The target was a bacterial DUF4258 domain-containing protein, or possibly one domain of it: MAVRFHPHAQERMSERGATEDEVKATVQQGEQFAAKFGRTGFRRNFALDGEWRGRHYKTKQVEAYAAQEGTDWLVITVITRFF

The starting binder was an antibody Fv: VH: EVQLQESGPSLVKPSQTLSLTCSVTGDSITYFAWSWIRKFPGNKLEYMGYIDLNGDTSYHPSLKSRISITRDTSKNQYYLQLNSVTTEDTATYYCARDGDNYWGQGTSVTVSS VL: DIVLTQSPATLSVTPGDSVSLSCRASQSVDPYLHWYQQKSHESPRLLIKYAIDRSSGIPSRFSGSGSGTDFTLSINSVETEDFGMYFCQQDATDTITFGGGTKLEIK

Co-folded model of the target and the binder:
């Protein structure tokens, strides 16, 4: 139920333009899949229609990779893609 | 800050077991995958294997009959055992946190009579 | 196993030259292709992750490109500190592999 962030994920979120709210929504409402290294992956698209690093994009996709802790999730890293 | 350090013997005789320890400080080993990589004379790298956050392992097929990677989360350490070594196992051995830029300094191991 | 073939095996260049290093995979690894640099007596250093993502602290003269099975590391205006070994690595499968390496040396 709760979504927590490892410091590593917080650094990646800043670098890759993912907000805490986006990552929480991705874990709570996104597509779940098995990921490498025993992690669980979550993926969700967000409407952006705006700029990232000087270019315009319509969509931001957030992927979160997490370790399960009981009913809670610890997010270890994130990846973003812009289209 | 995460730091990794390899430790173990620098000289091992053929047919013996090479045992190395990676000591990790600055983060818990529970949440990441941890690997052993070696560099042979001649500058070739081999990814030997990893242990994941569930304690499950994956090994390079050429090594799977004689390699074991284990961990002790209470000591924040993980280990390499390589059985039945030959002179072809002479290399520099690295521990690393998979997926990022945290590597140990490497430890040189010579397999010789 | 996914085989990564790097070419050329050796590049001899003068500082200031621009170079491209090739890595070809035996099957698609997209986007799980990463580039490492290793200088003499140092541990490997991650340069590029996921084919194109420059790692933190890596100079902008390094860039990655490619997809599927064909990947390139480019170094624009090689500096004296850039000489050493370059390896591609894939982790698209549980059996992680490195390429054979390209040695970048001074002409």
């Amino acid at each position: 139920m709760a979504v927590r962030f490892h410091p590593h994920a917080q650094e990646r979120m800043s670098e890759r333009g993912a907000t805490e709210d986006e990552v929480k929504a991705t874990v709570q409402q996104g597509e779940q899949f098995a990921a490498k290294f025993g992690r669980t992956g979550f993926r969700r698209n967000f409407a952006l229609d705006g700029e990232w690093r000087g270019r315009h994009y319509k969509t931001k996709q957030v992927e979160a990779y997490a370790a399960q802790e009981g009913t809670d999730w610890l997010v270890i890293t994130v990846i973003t893609r812009f289209f | 800050e995460v730091q990794l350090q390899e430790s173990g013997p620098s000289l091992v005789k053929p047919s013996q077991t090479l045992s190395l320890t990676c000591s990790v400080t600055g983060d818990s080993i529970t949440y990441f995958a941890w690997s052993w990589i070696r560099k042979f004379p001649g500058n070739k790298l081999e990814y030997m294997g990893y242990i994941d956050l569930n304690g499950d392992t994956s090994y390079h097929p050429s090594l799977k009959s004689r390699i074991s990677i284990t961990r002790d989360t209470s000591k924040n350490q993980y280990y390499l055992q390589l059985n039945s070594v030959t002179t072809e196992d002479t290399a520099t051995y690295y521990c690393a946190r998979d997926g990022d830029n945290y590597w140990g300094q490497g430890t040189s191991v010579t397999v010789s009579s | 196993d996914i085989v990564l073939t790097q070419s050329p095996a050796t590049l001899s260049v003068t500082p200031g030259d621009s170079v491209s290093l090739s890595c070809r995979a035996s099957q698609s690894v997209d986007p799980y292709l990463h580039w490492y640099q290793q200088k003499s007596h140092e541990s490997p250093r991650l340069l590029i992750k996921y084919a194109i993502d420059r790692s933190s602290g890596i100079p902008s003269r390094f860039s990655g490109s490619g997809s599927g099975t064909d990947f390139t590391l480019s170094i624009n205006s090689v500096e004296t500190e850039d000489f050493g070994m370059y390896f591609c690595q894939q982790d698209a499968t549980d059996t992680i592999t490195f390429g054979g390496g390209t040695k970048l040396e001074i002409k």

Below, H: and L: mark the antibody's heavy and light chains, each numbered sequentially, and unprefixed residues belong to the target. Every structure and every verdict on binding came from prediction, and none from measurement.

The site comprised a loop bearing F37 and G38, strands carrying K36, R39, A67, E69, L74, I76 and I79, and the loop residue H6 beside a helical stretch with H8, R12, E15 and R16. At the start, H:A33, H:Y50, H:D52, H:D98 and L:I96 surrounded F37, and L:D91 formed a salt bridge with K36. H:Y31 lay against the strands, while H:F32 met both histidines and I76.

The first variant, L:D53E in CDR-L2, ranked about level with the starting design. The aspartate had no steady partner, whereas the longer glutamate reached R16 and formed a salt bridge. It also approached E15, whose like charge may have offset the gain.

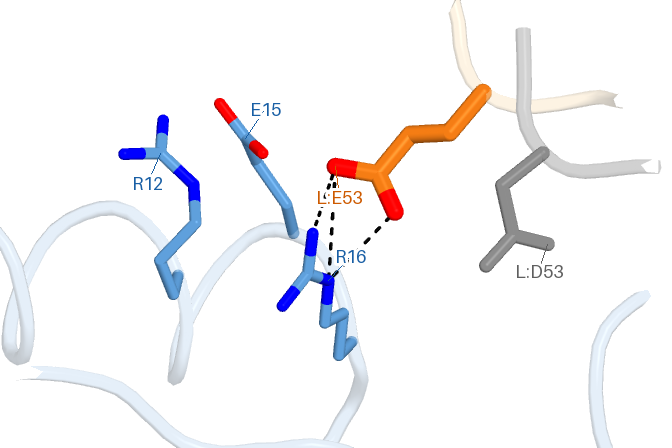
L:D53E near R12, E15 and R16, with the old side chain gray, the new one orange and target residues blue. Each close-up shows one of several predicted models, with close polar atoms joined by dashes; the discussion ignores those that don't recur across predictions.

H:L53Q in CDR-H2 ranked worse than the start. The leucine had rested against G38 and R39 and shared a main-chain hydrogen bond with F37. The variant could not be placed reliably on the target, so the cause remained open.

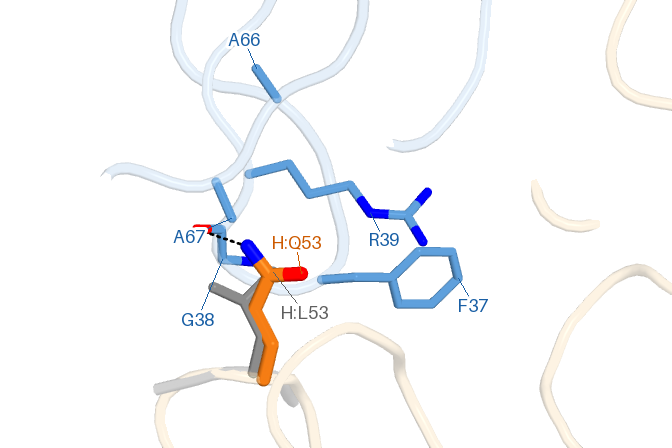
H:L53Q beside F37, G38, R39 and A67.

With H:F32V in CDR-H1, the antibody was less likely to bind, by the model. No dependable pose emerged, but valine may have been too short to span H6, H8 and I76 as the ring had.

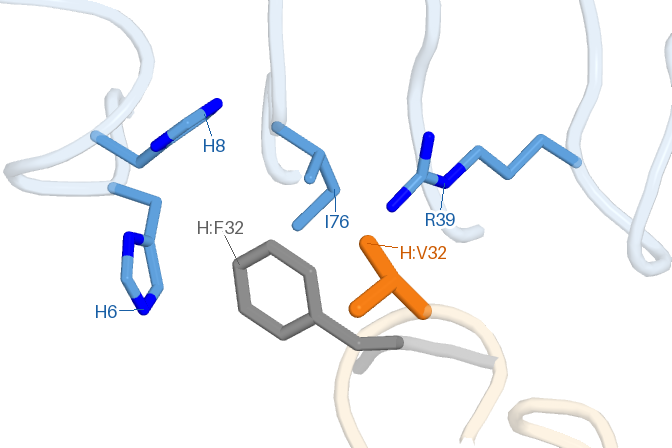
H:F32V laid onto the earlier design's pose, with H6, H8, R39 and I76.

The predicted effect of pairing H:N54F with H:D98Y was negative. H:N54 had only grazed G38, while H:D98 in CDR-H3 lay against F37. Two added rings might have crowded that loop, although the complex was too uncertain to show it.

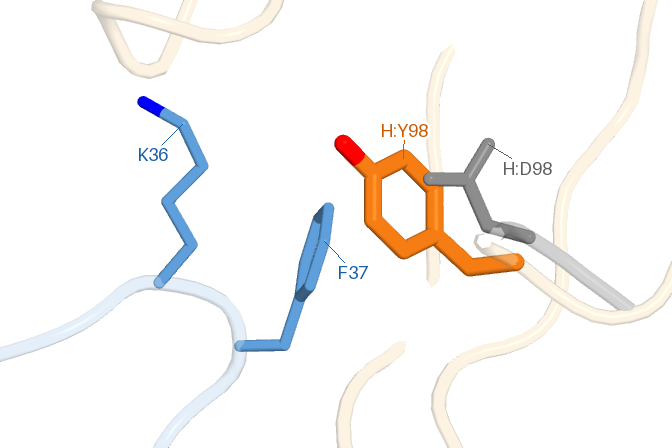
H:D98Y beside K36 and F37.

H:L53Q combined with H:D98E left the ranking essentially unchanged, and the start remained the running best. The glutamine kept the main-chain bond to F37 and added hydrogen bonds to R39 and the G38 backbone, while the glutamate still touched F37. Since H:L53Q alone had ranked worse, H:D98E appeared to compensate.

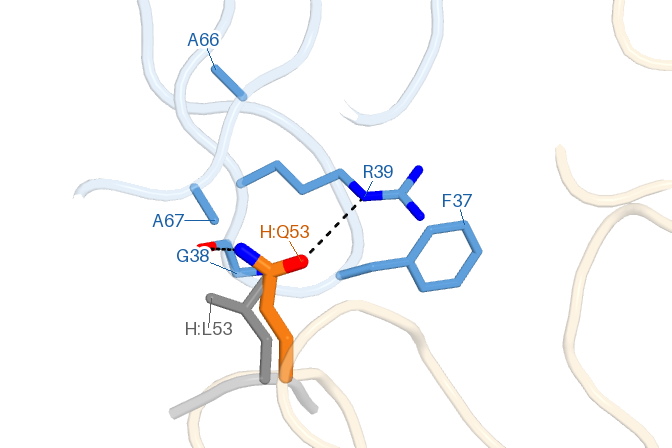
H:L53Q in the double variant, with F37, G38, R39 and A67.

H:L53I with L:Y50R ranked better and became the running best. Isoleucine preserved the leucine's contacts and also reached A67, the arginine took over the tyrosine's contact with I79, and H:F32 lost touch with H8. A snugger nonpolar fit at A67 was plausible, but neither substitution was tested alone.

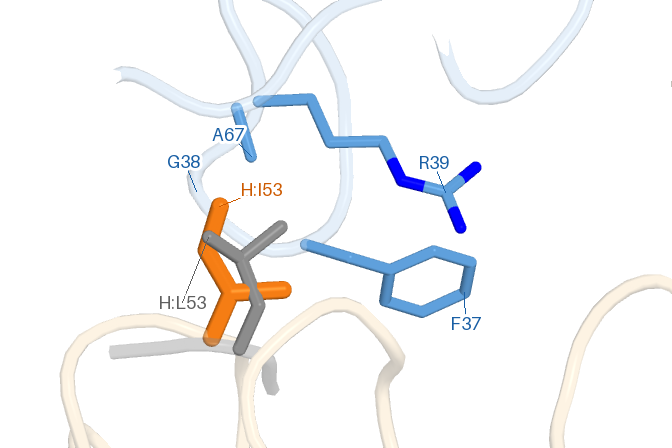
H:L53I beside F37, G38, R39 and A67.

Added to that design, H:D98E was expected to enhance affinity and was carried forward. The side chain gained a methylene and kept its charge. Both acids lay against F37, so the contacts did not explain the gain.

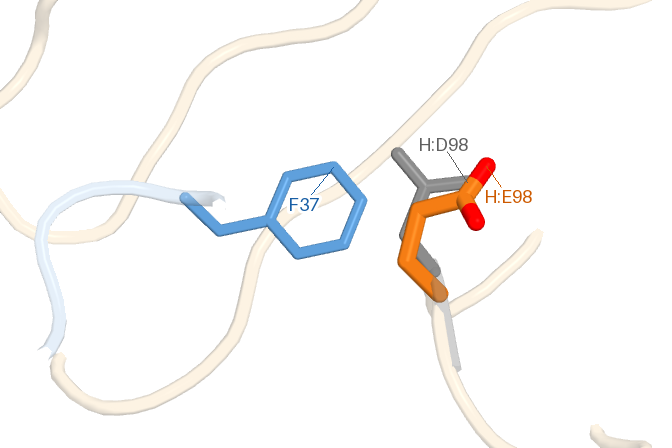
H:D98E next to F37.

H:I53V together with H:N54I ranked far worse than the running best. One substitution shortened the side chain touching G38, R39 and A67, and the other made its polar neighbor hydrophobic. Without a trustworthy pose, neither could be singled out.

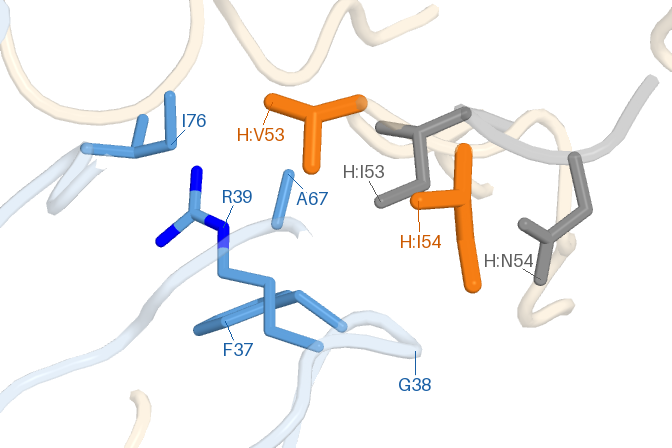
H:I53V and H:N54I with F37, G38, R39, A67 and I76.

For H:Y50R with H:D100S, the predicted effect was strongly negative. H:Y50 had helped enclose F37, whereas H:D100 had only brushed H8. Trading an aromatic wall for a charge could have spoiled the enclosure, though the model settled on no clear arrangement.

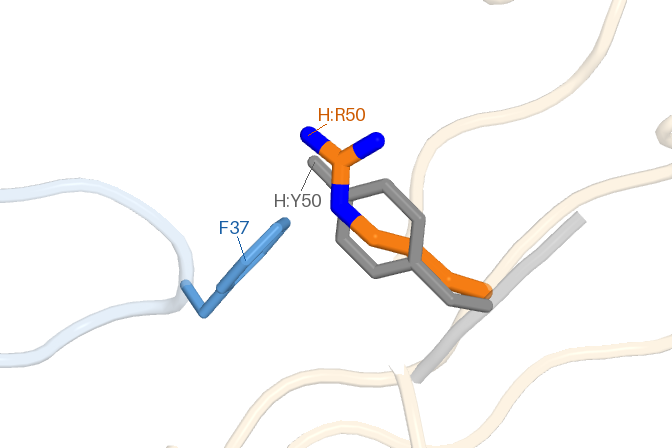
H:Y50R next to F37.

H:F32L alone made binding much less likely, by the model. Leucine kept the hydrophobic character but lacked the flat ring that had met H6, H8 and I76. The pose was uncertain, and hydrophobicity was apparently not enough in these surroundings.

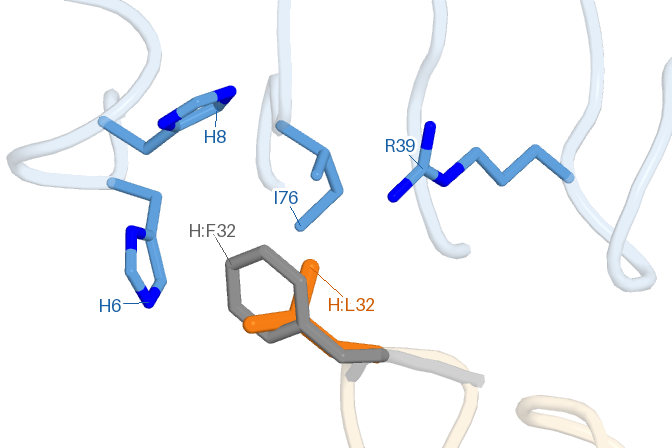
H:F32L among H6, H8, R39 and I76.

The CDR-L2 pair L:R50E and L:D53E had a positive predicted effect, and both entered the running best. Position L:50 made only marginal contact with I79 before and after. L:E53 gained a salt bridge to R16, though it lay near E15, and L:K49 now approached the like-charged R12. A more acidic loop may have suited the target's arginines. L:D53E had been neutral earlier, which suggested a role for L:R50E or for the combination.

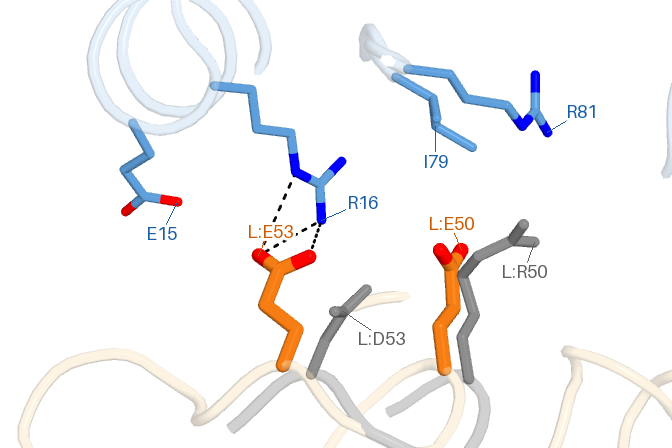
L:R50E and L:D53E with E15, R16, I79 and R81.

A variant carrying H:F32L, L:Y32D and L:S56M ranked far worse. The leucine retained the ring's partners, but neighboring H:Y31 lost its packing against A67 and I76 and its backbone hydrogen bond to R39. L:D32 scarcely reached K36, on which the tyrosine had rested, and position L:56 stayed at the fringe of E15. Lost packing in either chain could have contributed.

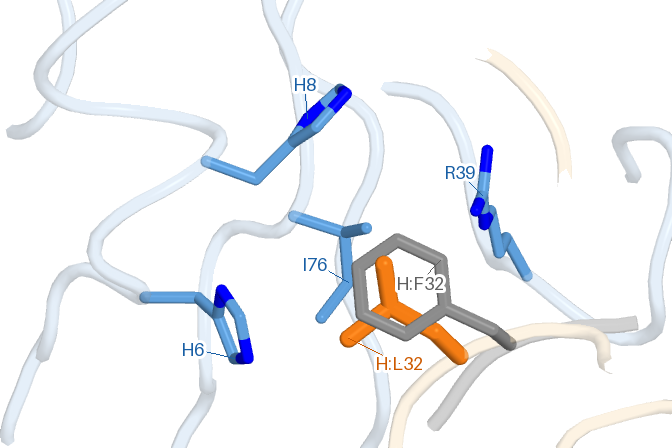
H:F32L in the triple variant, with H6, H8, R39 and I76.

H:I53T with L:E53P was expected to reduce affinity sharply. Threonine hydrogen-bonded to the backbone of F37 and G38 but gave up the isoleucine's packing, and proline removed the salt bridge to R16. The new polar bonds seemingly could not repay those losses.

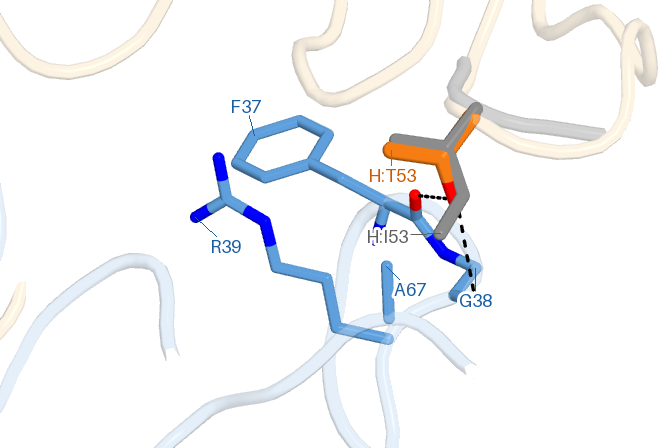
H:I53T beside F37, G38, R39 and A67.

H:Y31F and H:F32Y, which moved a hydroxyl from one ring to the next, ranked much worse. Position H:31 lost its hydrogen bond to E69 and its packing against A67 and E69. The new tyrosine kept I76 but left both histidines, suggesting that the two rings were not interchangeable.

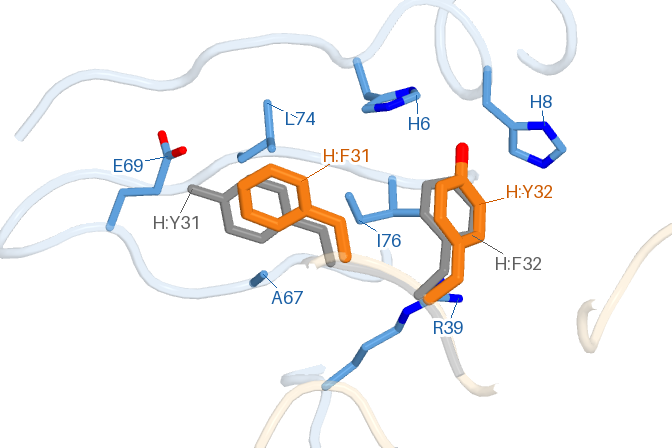
H:Y31F and H:F32Y with H6, H8, A67, E69, L74 and I76.

Combining H:Y31F with H:E98W also had a large negative predicted effect. The E69 hydrogen bond and the A67 contact disappeared again, while tryptophan touched F37 as glutamate had. The missing hydroxyl, the lost charge or the added bulk might have been responsible.

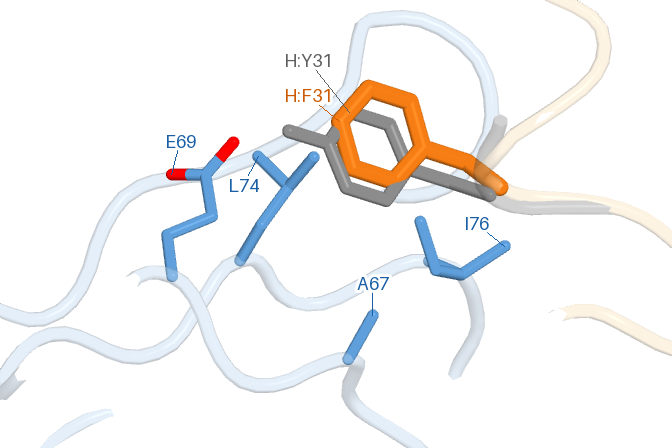
H:Y31F against A67, E69, L74 and I76.

With H:D27P, H:F32G and H:D100N, the model judged binding far less likely. The substitutions removed an aspartate that hydrogen-bonded to H6, the ring spanning H6, H8 and I76, and a charge near H8. No reliable complex was obtained, but the histidine patch had probably lost much of its support.

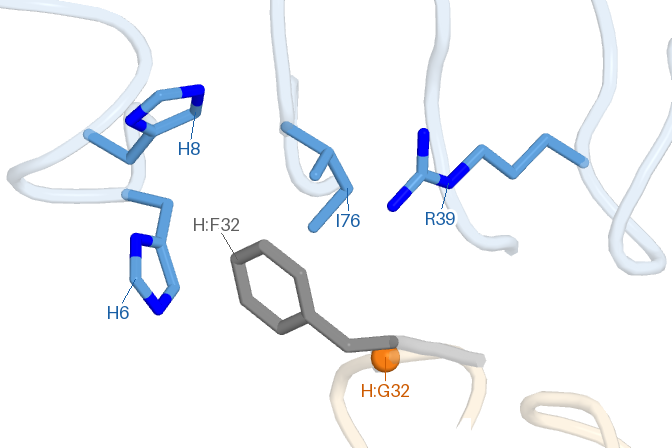
H:F32G among H6, H8, R39 and I76.

On its own, H:I53Q ranked far worse. Glutamine added hydrogen bonds to R39 and the G38 backbone, and H:N54 also bonded to that backbone. However, position H:53 lost A67, and H:Y31 lost its backbone bond to R39 and its packing against A67 and E69. The polar gains appeared to come at the expense of the neighboring fit.

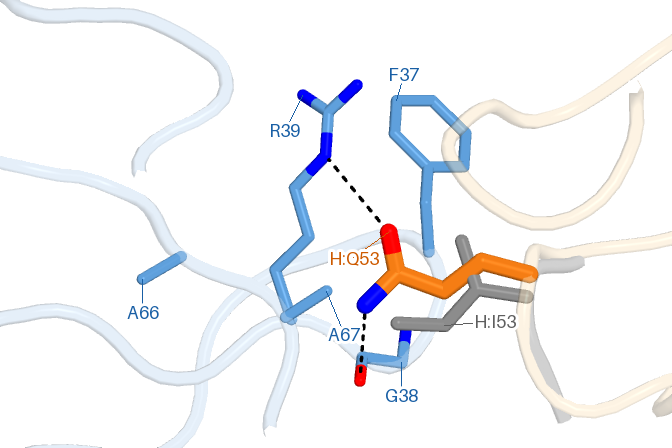
H:I53Q beside F37, G38, R39 and A67.

Together, H:F32L, H:A33L and H:I53Q were expected to enhance affinity and gave a new running best. H:L32 retained H6, H8 and I76, H:L33 set a larger side chain against F37, and H:Q53 kept A67 while hydrogen-bonding to R39 and the backbone of F37 and G38. New salt bridges joined H:E98 to R39 and H:D100 to R12. H:Y31 gained H6 but lost A67 and its bonds to R39 and E69. Because H:F32L and H:I53Q had each ranked far worse alone, the three substitutions probably reseated the loops cooperatively, although H:A33L was never tested separately.

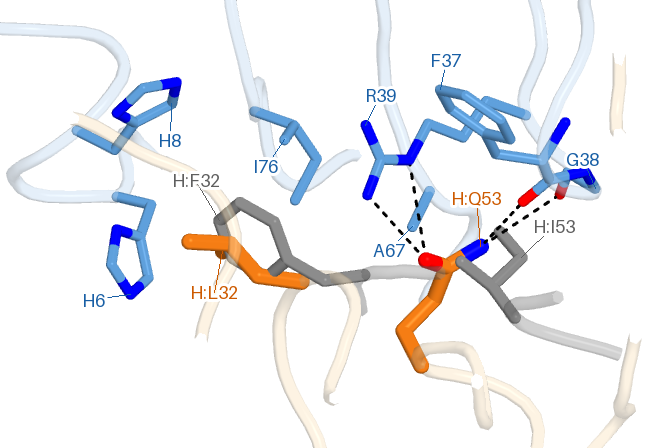
H:I53Q and H:F32L with H6, H8, F37, G38, R39, A67 and I76.

That variant was the overall best and ranked far better than the start. It carried H:F32L, H:A33L, H:L53Q, H:D98E, L:Y50E and L:D53E, and its interface was predicted with confidence.

Its sequence was: VH: EVQLQESGPSLVKPSQTLSLTCSVTGDSITYLLWSWIRKFPGNKLEYMGYIDQNGDTSYHPSLKSRISITRDTSKNQYYLQLNSVTTEDTATYYCAREGDNYWGQGTSVTVSS VL: DIVLTQSPATLSVTPGDSVSLSCRASQSVDPYLHWYQQKSHESPRLLIKEAIERSSGIPSRFSGSGSGTDFTLSINSVETEDFGMYFCQQDATDTITFGGGTKLEIK

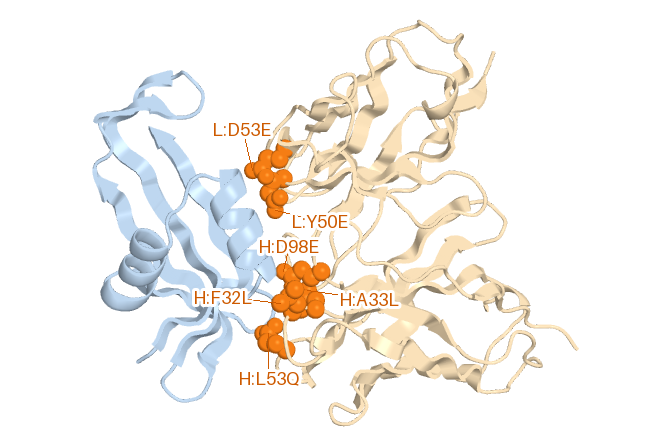
The whole final complex, with the target pale blue, the binder pale orange and side chains that differ from the start as orange spheres.

The predictions favored a binder that enclosed F37 with nonpolar and aromatic side chains, here H:L33, H:Y50 and L:I96. Alongside these, they favored tyrosine at H:31 over L74 and a hydrophobic residue at H:32 large enough to span H6, H8 and I76. Position H:53 was best served by a side chain that reached A67 while the residue hydrogen-bonded to the F37 backbone. These choices were coupled: H:F32 and H:I53 suited designs with H:A33, whereas H:L32 and H:Q53 came out ahead only together and with H:L33.

Around this core, the predictions favored acids facing the target's basic residues: H:E98 at R39, H:D100 at R12, L:E50 and L:E53 at R16, and the unchanged L:D91 at K36. They argued against very small side chains at H:32 and, on the weaker evidence of combined substitutions, against valine or threonine at H:53, aromatics at H:98, and replacing the tyrosines at H:31, H:50 or L:32. Extra hydrogen bonds or a lone salt bridge did not guarantee a better ranking, so each was best judged together with the packing and charges around it.